# Designing a minibinder against oomycete Mob1

The target was maintenance of ploidy protein Mob1 from Oomycota.

Target sequence: MNSLFNRNKTFRPQKSHSHGTKRYDLHKHAQATLGNGDMRNAVALPEGEDLNEWLAVHTVDFFNEISIVYGTILEFCTCTSCPEMRAGPKFEYLWKDGKEFKTPAKLAAPEYIDMLMTWVEELLSDETLFPTREGAPYCRGFQSVVKNIFRRLFRVYAHVYYSHFDKIVSIGAEAHLNSCFKHFMAFVTQFDLVDKREQEPLNDLIKKLLR

Starting binder sequence: ESDSDDETDEEREERIRKLAERIIKSYWETHDSEEFWSEVRKAKRRLKPKNFQYFLLQLLKARLKLFLGVN

Predicted structure:
């Protein structure tokens, strides 16, 4: 079943960065510098800019990018093919949200990813966490929220690489997946958003892509 | 519109690829993310699920080619 398309909308693009805002300008800058091919410069905080604004822009952009990546192989990620959310035989991810899932729960990968992407979308839409008004302050725990988002988004990449890589190759998307993940990990590394222990399932790939 | 003629798989894929390339090129030139996501949502409404997944693949390919210089 295609759970990505069963959410409250068909495809989950986050709201756009409104024209004439600081976030629109930062998004425009980030995309322009990414096109220069220097990944380190593309992810670096521009001089004089606010770190929280930079983090907010990129959180939205990476959520959207991962939605597109997963969307290309969505039909192949089923409760039958992926009865557990895993990154290979050594790593299983359990879901806990402090609501309906107060203790770690085993979910099939498509159900897990649906819960995860829904959770991220709800946080991005929460004005107290991701304010849209120019000059509105970010809450005290904002960077911890960002770290929690990136930690979980990493799991989507880990699952895709371990469980769907053959399909990625067969549709001709290997270089595209690697480029998206390289961009994600360059940002993660720049701002220390995912602990080294959480990166373990993809350590060898990360070393190869970021060397 | 694939429904008025006998569109082959190759012709449909070419049409979708050209659409994705046009959308990415417009975004690269304008950096207007509202227009970009509006175009993606239009494609979602107009394409059958299998064709929309192919469209997303073509968006990724076009993005990498134009934005990152990946062949």
């Amino acid at each position: 079943m295609n759970s990505l398309f069963n959410r409250n909308k068909t495809f989950r693009p986050q709201k756009s960065h409104s024209h004439g805002t600081k976030r629109y300008d930062l998004h425009k800058h980030a995309q322009a510098t990414l096109g220069n091919g220097d990944m380190r410069n593309a992810v670096a905080l521009p001089e004089g800019e606010d770190l929280n604004e930079w983090l907010a822009v990129h959180t939205v952009d990476f959520f959207n990018e991962i939605s597109i990546v997963y969307g290309t192989i969505l039909e192949f990620c089923t409760c039958t093919s992926c009865p557990e959310m895993r990154a290979g035989p050594k790593f299983e991810y359990l879901w806990k949200d402090g609501k309906e899932f107060k203790t770690p729960a085993k979910l099939a990968a498509p159900e897990y990813i649906d819960m995860l992407m829904t959770w991220v979308e709800e946080l991005l839409s929460d004005e107290t966490l991701f304010p849209t008004r120019e000059g509105a302050p970010y809450c005290r725990g904002f960077q911890s929220v960002v770290k929690n988002i990136f930690r979980r988004l990493f799991r989507v990449y880990a699952h895709v690489y371990y469980s769907h890589f053959d399909k990625i190759v067969s549709i001709g998307a290997e270089a595209h997946l690697n480029s998206c993940f390289k961009h994600f990990m360059a940002f993660v590394t720049q701002f220390d958003l995912v602990d080294k222990r959480e990166q373990e399932p993809l350590n060898d790939l990360i070393k190869k892509l970021l060397r | 519109e694939s429904d008025s003629d006998d569109e082959t798989d190759e012709e449909r894929e070419e049409r979708i690829r050209k659409l994705a390339e046009r959308i990415i090129k417009s975004y690269w030139e304008t950096h207007d993310s509202e227009e970009f996501w509006s175009e993606v949502r239009k494609a979602k409404r107009r394409l059958k699920p299998k064709n929309f997944q192919y469209f997303l693949l073509q968006l990724l390919k076009a993005r990498l080619k134009l934005f990152l210089g990946v062949n």

All structures and binding effects described here were predicted by a model, not observed in experiments.

## 1. L56A and L57F

Placed in the starting binder, L56A and L57F shifted predicted binding unfavorably. On the binder's third helix, L56 had rested against target I68 and G71, and L57 against target I171. The mutant could not be placed reliably. Alanine may have left a gap, or phenylalanine may have crowded its neighbors.

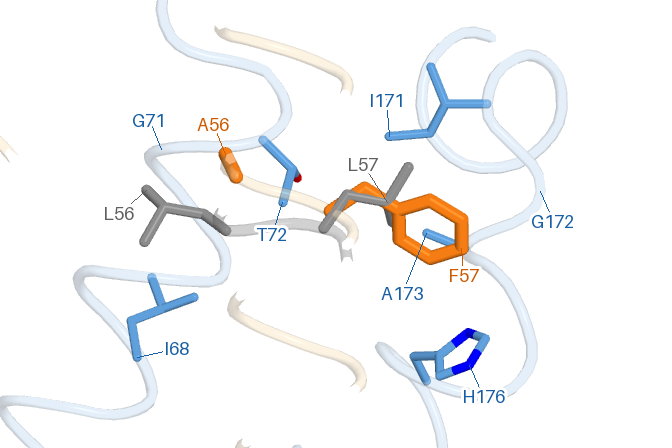
L56A and L57F near target I68, G71 and I171, with old side chains gray, new ones orange and target residues blue. These views use one predicted model apiece and draw its polar contacts as dashes; the discussion ignores those that don't recur across predictions.

## 2. K44L

With K44L included, the binder was expected to fall far short of the starting design. K44, on the second helix, had lain against target F5. Leucine might seem a good partner for that ring, but no dependable pose emerged, and the contacts did not explain why.

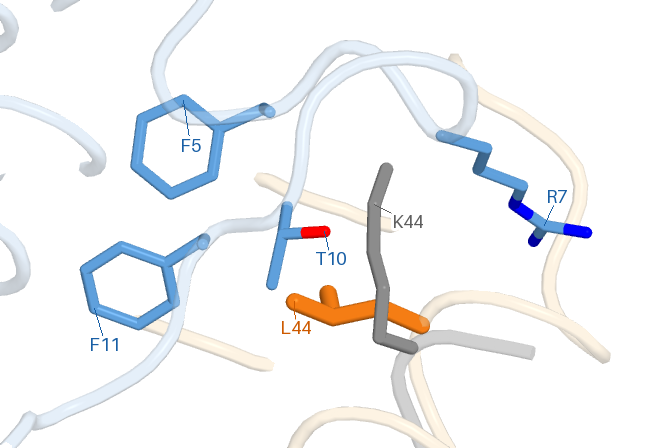
K44L near target F5, R7, T10 and F11.

## 3. E34D and L60Q

Per the model, binding after E34D and L60Q moved sharply downward, and the binding mode became uncertain. Binder E34 had only grazed target S16 through H19, whereas L60 had nestled among target I68, V69 and H176. A polar amide in that largely nonpolar patch was the likelier cause, although neither mutation was tested alone.

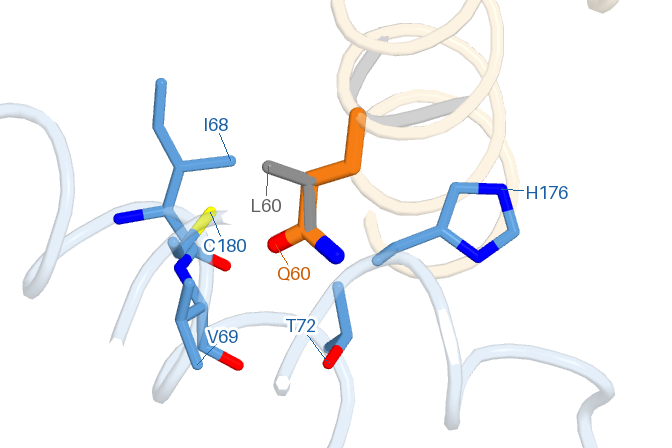
L60Q, overlaid on the earlier pose, near target I68, V69 and H176.

## 4. R41K

In the R41K mutant, the binder's predicted hold was essentially unchanged. R41, on the second helix, had only brushed target P13, and lysine found no lasting partner. Exchanging positive side chains apparently mattered little in this pose. The starting design was kept.

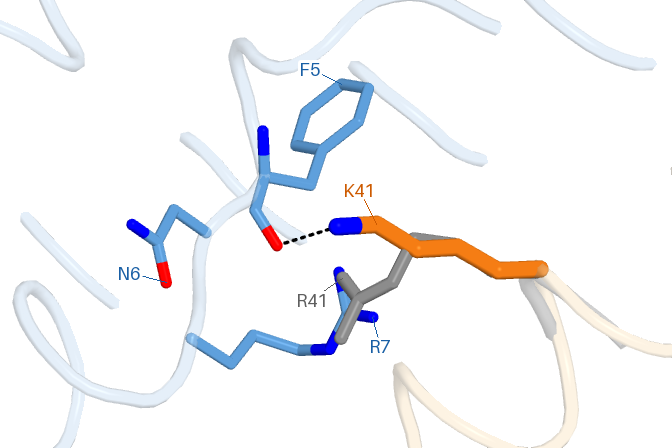
R41K near target F5, N6 and R7, with the old binder overlaid on the new pose.

## 5. V40Y

The V40Y mutant's computed binding was far weaker than that of the starting design. V40, on the second helix, had sat against target F11. The mutant had no well-defined pose, perhaps because a space suited to valine could not accommodate a phenol ring.

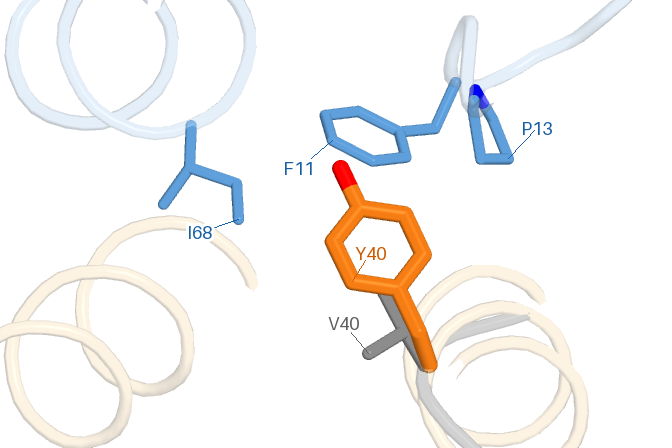
V40Y, overlaid on the earlier pose, near target F11, P13 and I68.

## 6. R41Q and L56R

For R41Q with L56R, predicted binding was much lower, and no trustworthy pose was found. Binder R41 had been peripheral, but L56 had covered target I68 and G71, a poor setting for a charge. Both replacements of L56 thus accompanied losses, suggesting a preference for leucine, though each came with another mutation.

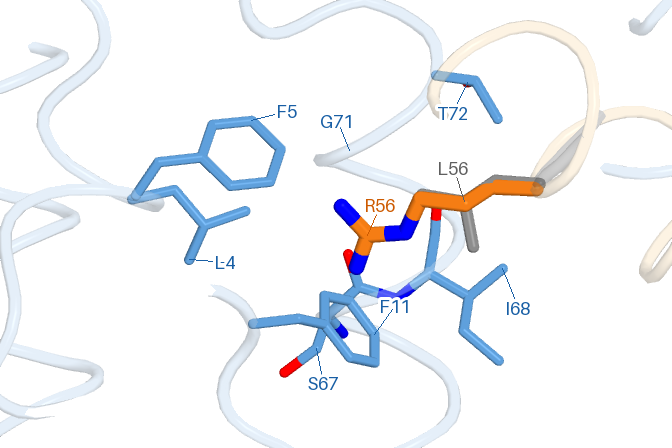
L56R, overlaid on the earlier pose, near target I68, G71 and T72.

## 7. W28Y and R63W

Introduced together, W28Y and R63W shifted predicted binding very favorably. On the binder's first helix, W28 had lacked a stable partner, while Y28 lay against target K28 and Q31. On the third helix, R63 had formed a salt bridge with target E65. W63 instead hydrogen-bonded to E65 and spread across target D61, N64, E65 and I68, so its indole plausibly buried more surface while still satisfying the carboxylate.

The pose also shifted, bringing binder Y27 into hydrogen bonds with target D61 and N64. Both mutations were carried forward in the best design so far.

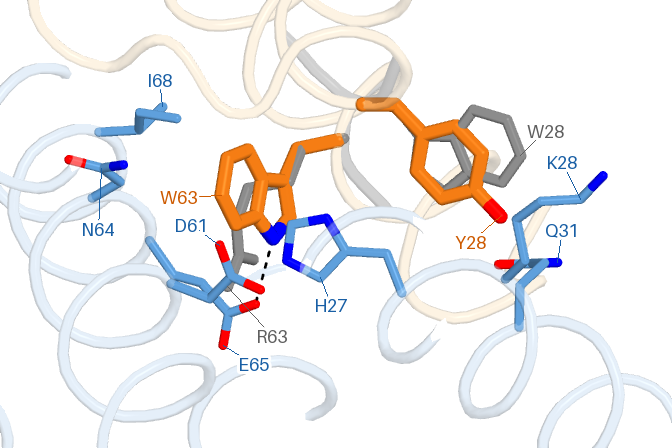
W28Y and R63W near target K28, Q31, N64, E65 and I68, with the old binder overlaid on the new pose.

## 8. W37Y and F67S

As long as it carried W37Y and F67S, the binder was predicted to greatly underperform the best design so far. On the second helix, Y37 kept tryptophan's hydrogen bond to target N64 but traded contact with target F5 and S67 for F11. Binder S67 made a backbone hydrogen bond to target G35 but lost phenylalanine's contact with target H27. Reduced aromatic surface at either site could have been responsible.

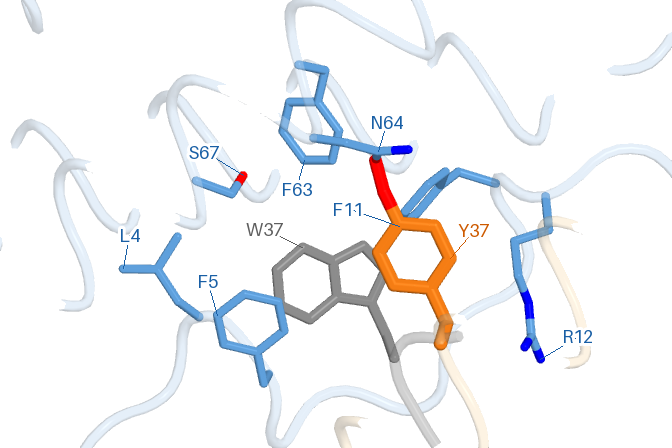
W37Y near target F5, F11, N64 and S67.

## 9. D32R and L60F

After D32R and L60F, modelled binding moved steeply downward. In the binder's loop, D32 had skimmed target R12, and R32 had no consistent partner. F60 retained leucine's contacts and also reached target A173, L177 and C180, while binder L64 lost touch with C180. Crowding or charge repulsion may have outweighed the wider contact.

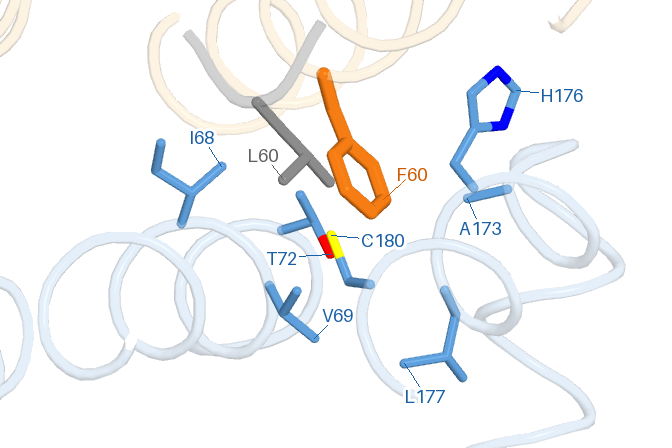
L60F among target I68, V69, H176, L177 and C180.

## 10. L59Y and F67W

In the mutant with L59Y and F67W, the binder's computed hold was much weaker. On the third helix, Y59 met target I68 just as leucine had, while W67 left target H27 and only skirted Q31, L34 and G35. The pose moved, and binder Y27 lost its hydrogen bonds to target D61 and N64. Either larger ring may have unseated the binder.

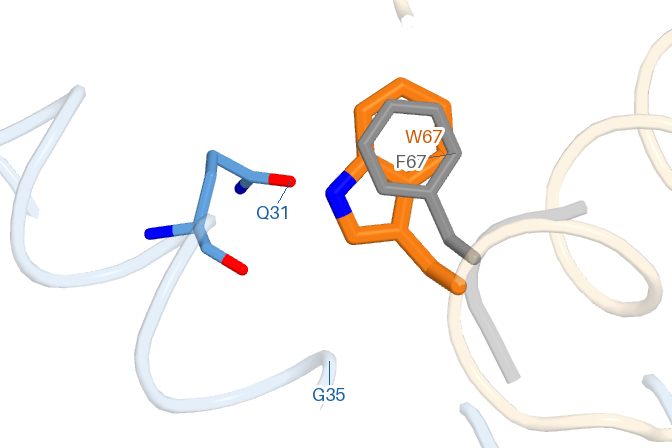
F67W near target Q31 and G35, with the old binder overlaid on the new pose.

## 11. L68Y

The L68Y mutant's predicted binding was stronger than that of the best design so far. Near the end of the third helix, L68 had touched target L34 and H183. Tyrosine kept those contacts, extended to target M39, E65 and C180, and hydrogen-bonded to E65 and H183. A ring tipped with a hydroxyl appeared to suit this partly nonpolar, partly polar site. L68Y was carried forward.

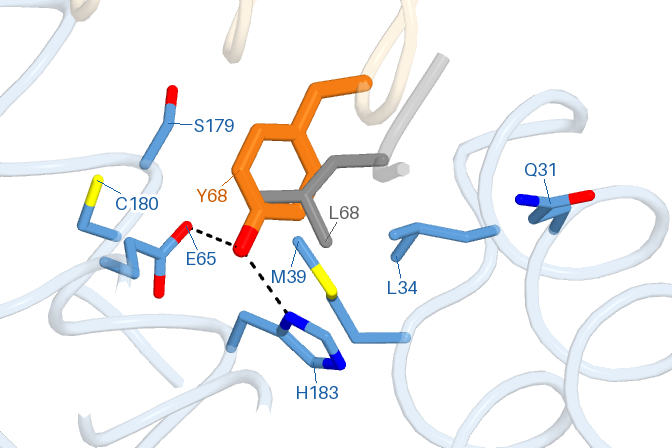
L68Y among target L34, M39, E65, C180 and H183.

## 12. Y28W

For Y28W, predicted binding was about steady. Like tyrosine, the restored tryptophan leaned on target Q31 and hydrogen-bonded to it through the backbone. This suggested that R63W had supplied most of the gain in mutant 7, although the comparison now included L68Y. Y28 was kept.

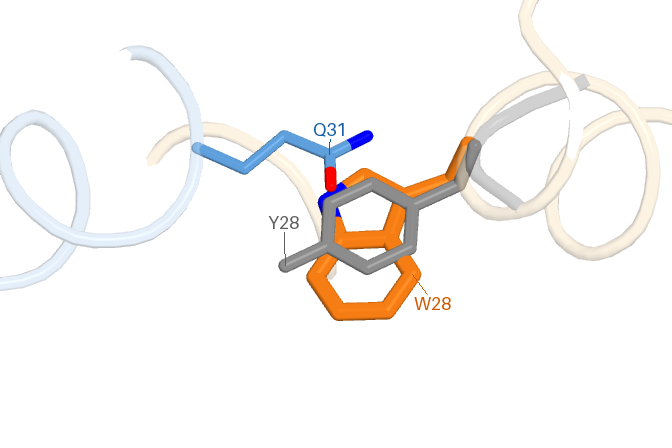
Y28W beside target Q31.

## 13. W37Y

Placed alone in the best design so far, W37Y shifted predicted binding very unfavorably. W37 had contacted target L4, F5, F11, F63 and S67. Tyrosine preserved the hydrogen bond to target N64 but lost that packing. The pose shifted, breaking binder Y27's bonds to target D61 and N64. The broad indole seemed to anchor the binder, which could also explain mutant 8.

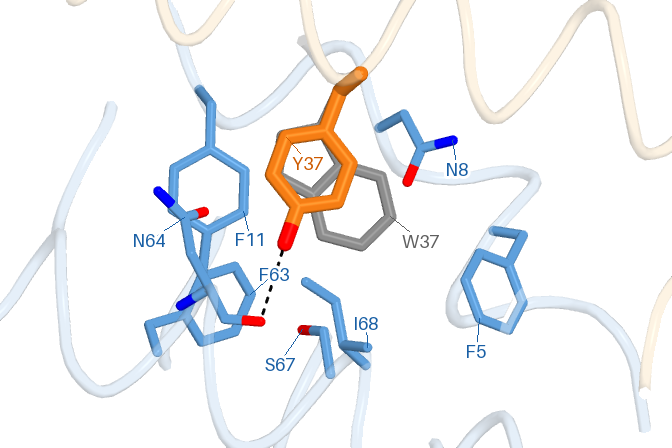
W37Y near target F5, F11, F63, N64 and S67.

## 14. F52Y

With F52Y included, the binder was expected to underperform the best design so far. F52, on the third helix, had rested against target F5, which tyrosine scarcely reached. Binder R41 also lost a salt bridge to target E121. The added hydroxyl, with no hydrogen-bond partner on the target, may have disturbed this nonpolar contact.

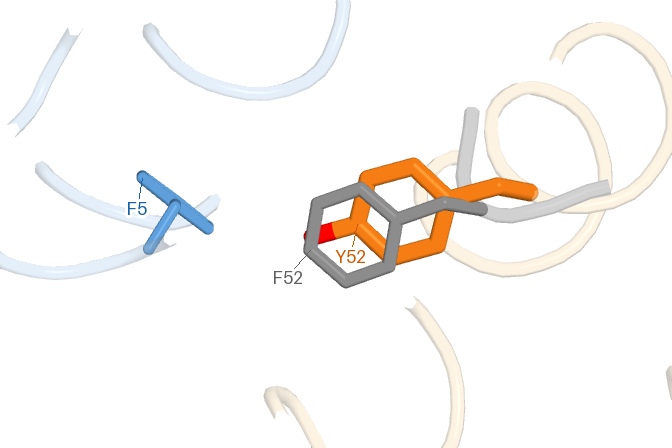
F52Y beside target F5.

## 15. E34R and W37N

Per the model, binding after E34R and W37N moved downward. Binder E34 had lain along target T10, F11 and K15, whereas R34 brought a positive charge close to target R12. N37 gave up tryptophan's packing and only grazed target N64. Both changes looked unfavorable, and the contacts did not explain why the loss was milder than with W37Y.

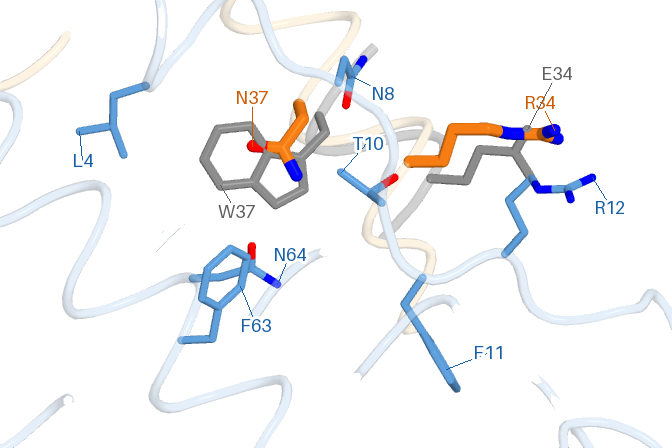
E34R and W37N near target T10, F11, R12 and N64.

## 16. Y28H

In the Y28H mutant, the binder's predicted hold was far weaker. Histidine hydrogen-bonded to target Q31 but no longer lay against it, and binder H31 lost its own bond to that residue. Since tyrosine and tryptophan had performed alike, position 28 appeared to need a larger, less polar ring.

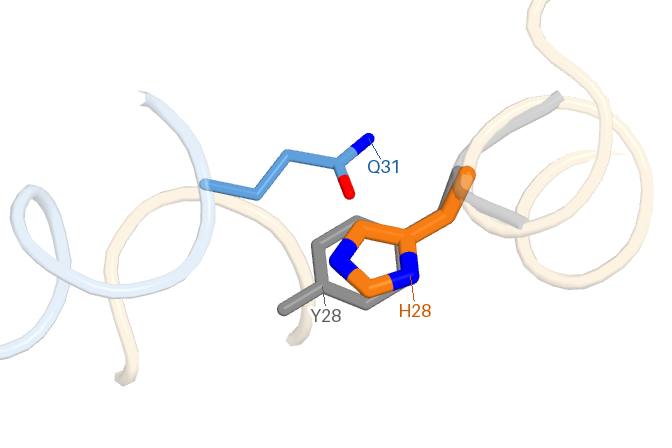
Y28H beside target Q31.

## What the predictions favored

The best design overall was mutant 11, carrying W28Y, R63W and L68Y. It had a confidently modelled interface and far stronger predicted binding than the starting binder.

Final binder sequence: ESDSDDETDEEREERIRKLAERIIKSYYETHDSEEFWSEVRKAKRRLKPKNFQYFLLQLLKAWLKLFYGVN

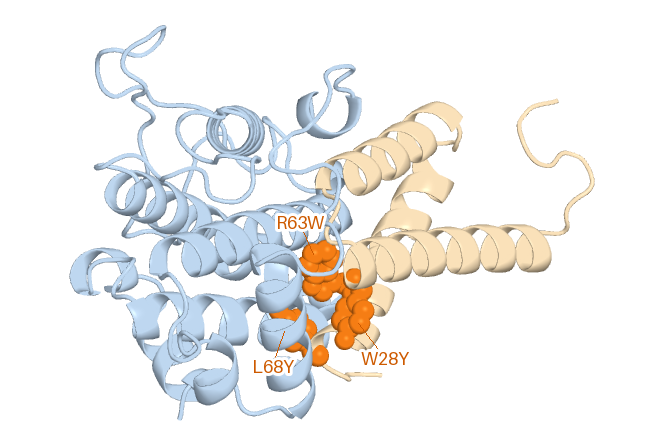
The final complex, with the target pale blue, the binder pale orange and side chains that differ from the start as orange spheres.

The predictions favored large aromatic side chains that combined packing with hydrogen bonding: binder W37 between target F5, F11 and N64, W63 across target E65 and I68, and Y68 between target L34, E65 and H183. Position 28 accepted tyrosine or tryptophan against target Q31, and binder Y27's bonds to target D61 and N64 accompanied the better poses.

Elsewhere, they favored retaining V40, K44 and F52 around target F5. They also favored L56, L57 and L60 against the patch spanning target I68, G71, I171 and H176, although these leucines were changed only in double mutants.

The changes to avoid were smaller side chains at binder positions 28 and 37, tyrosine at 40 or 52, and leucine at 44. More tentatively, the predictions disfavored polar groups or extra bulk in the leucine patch, replacement of F67, and added positive charge near target R12.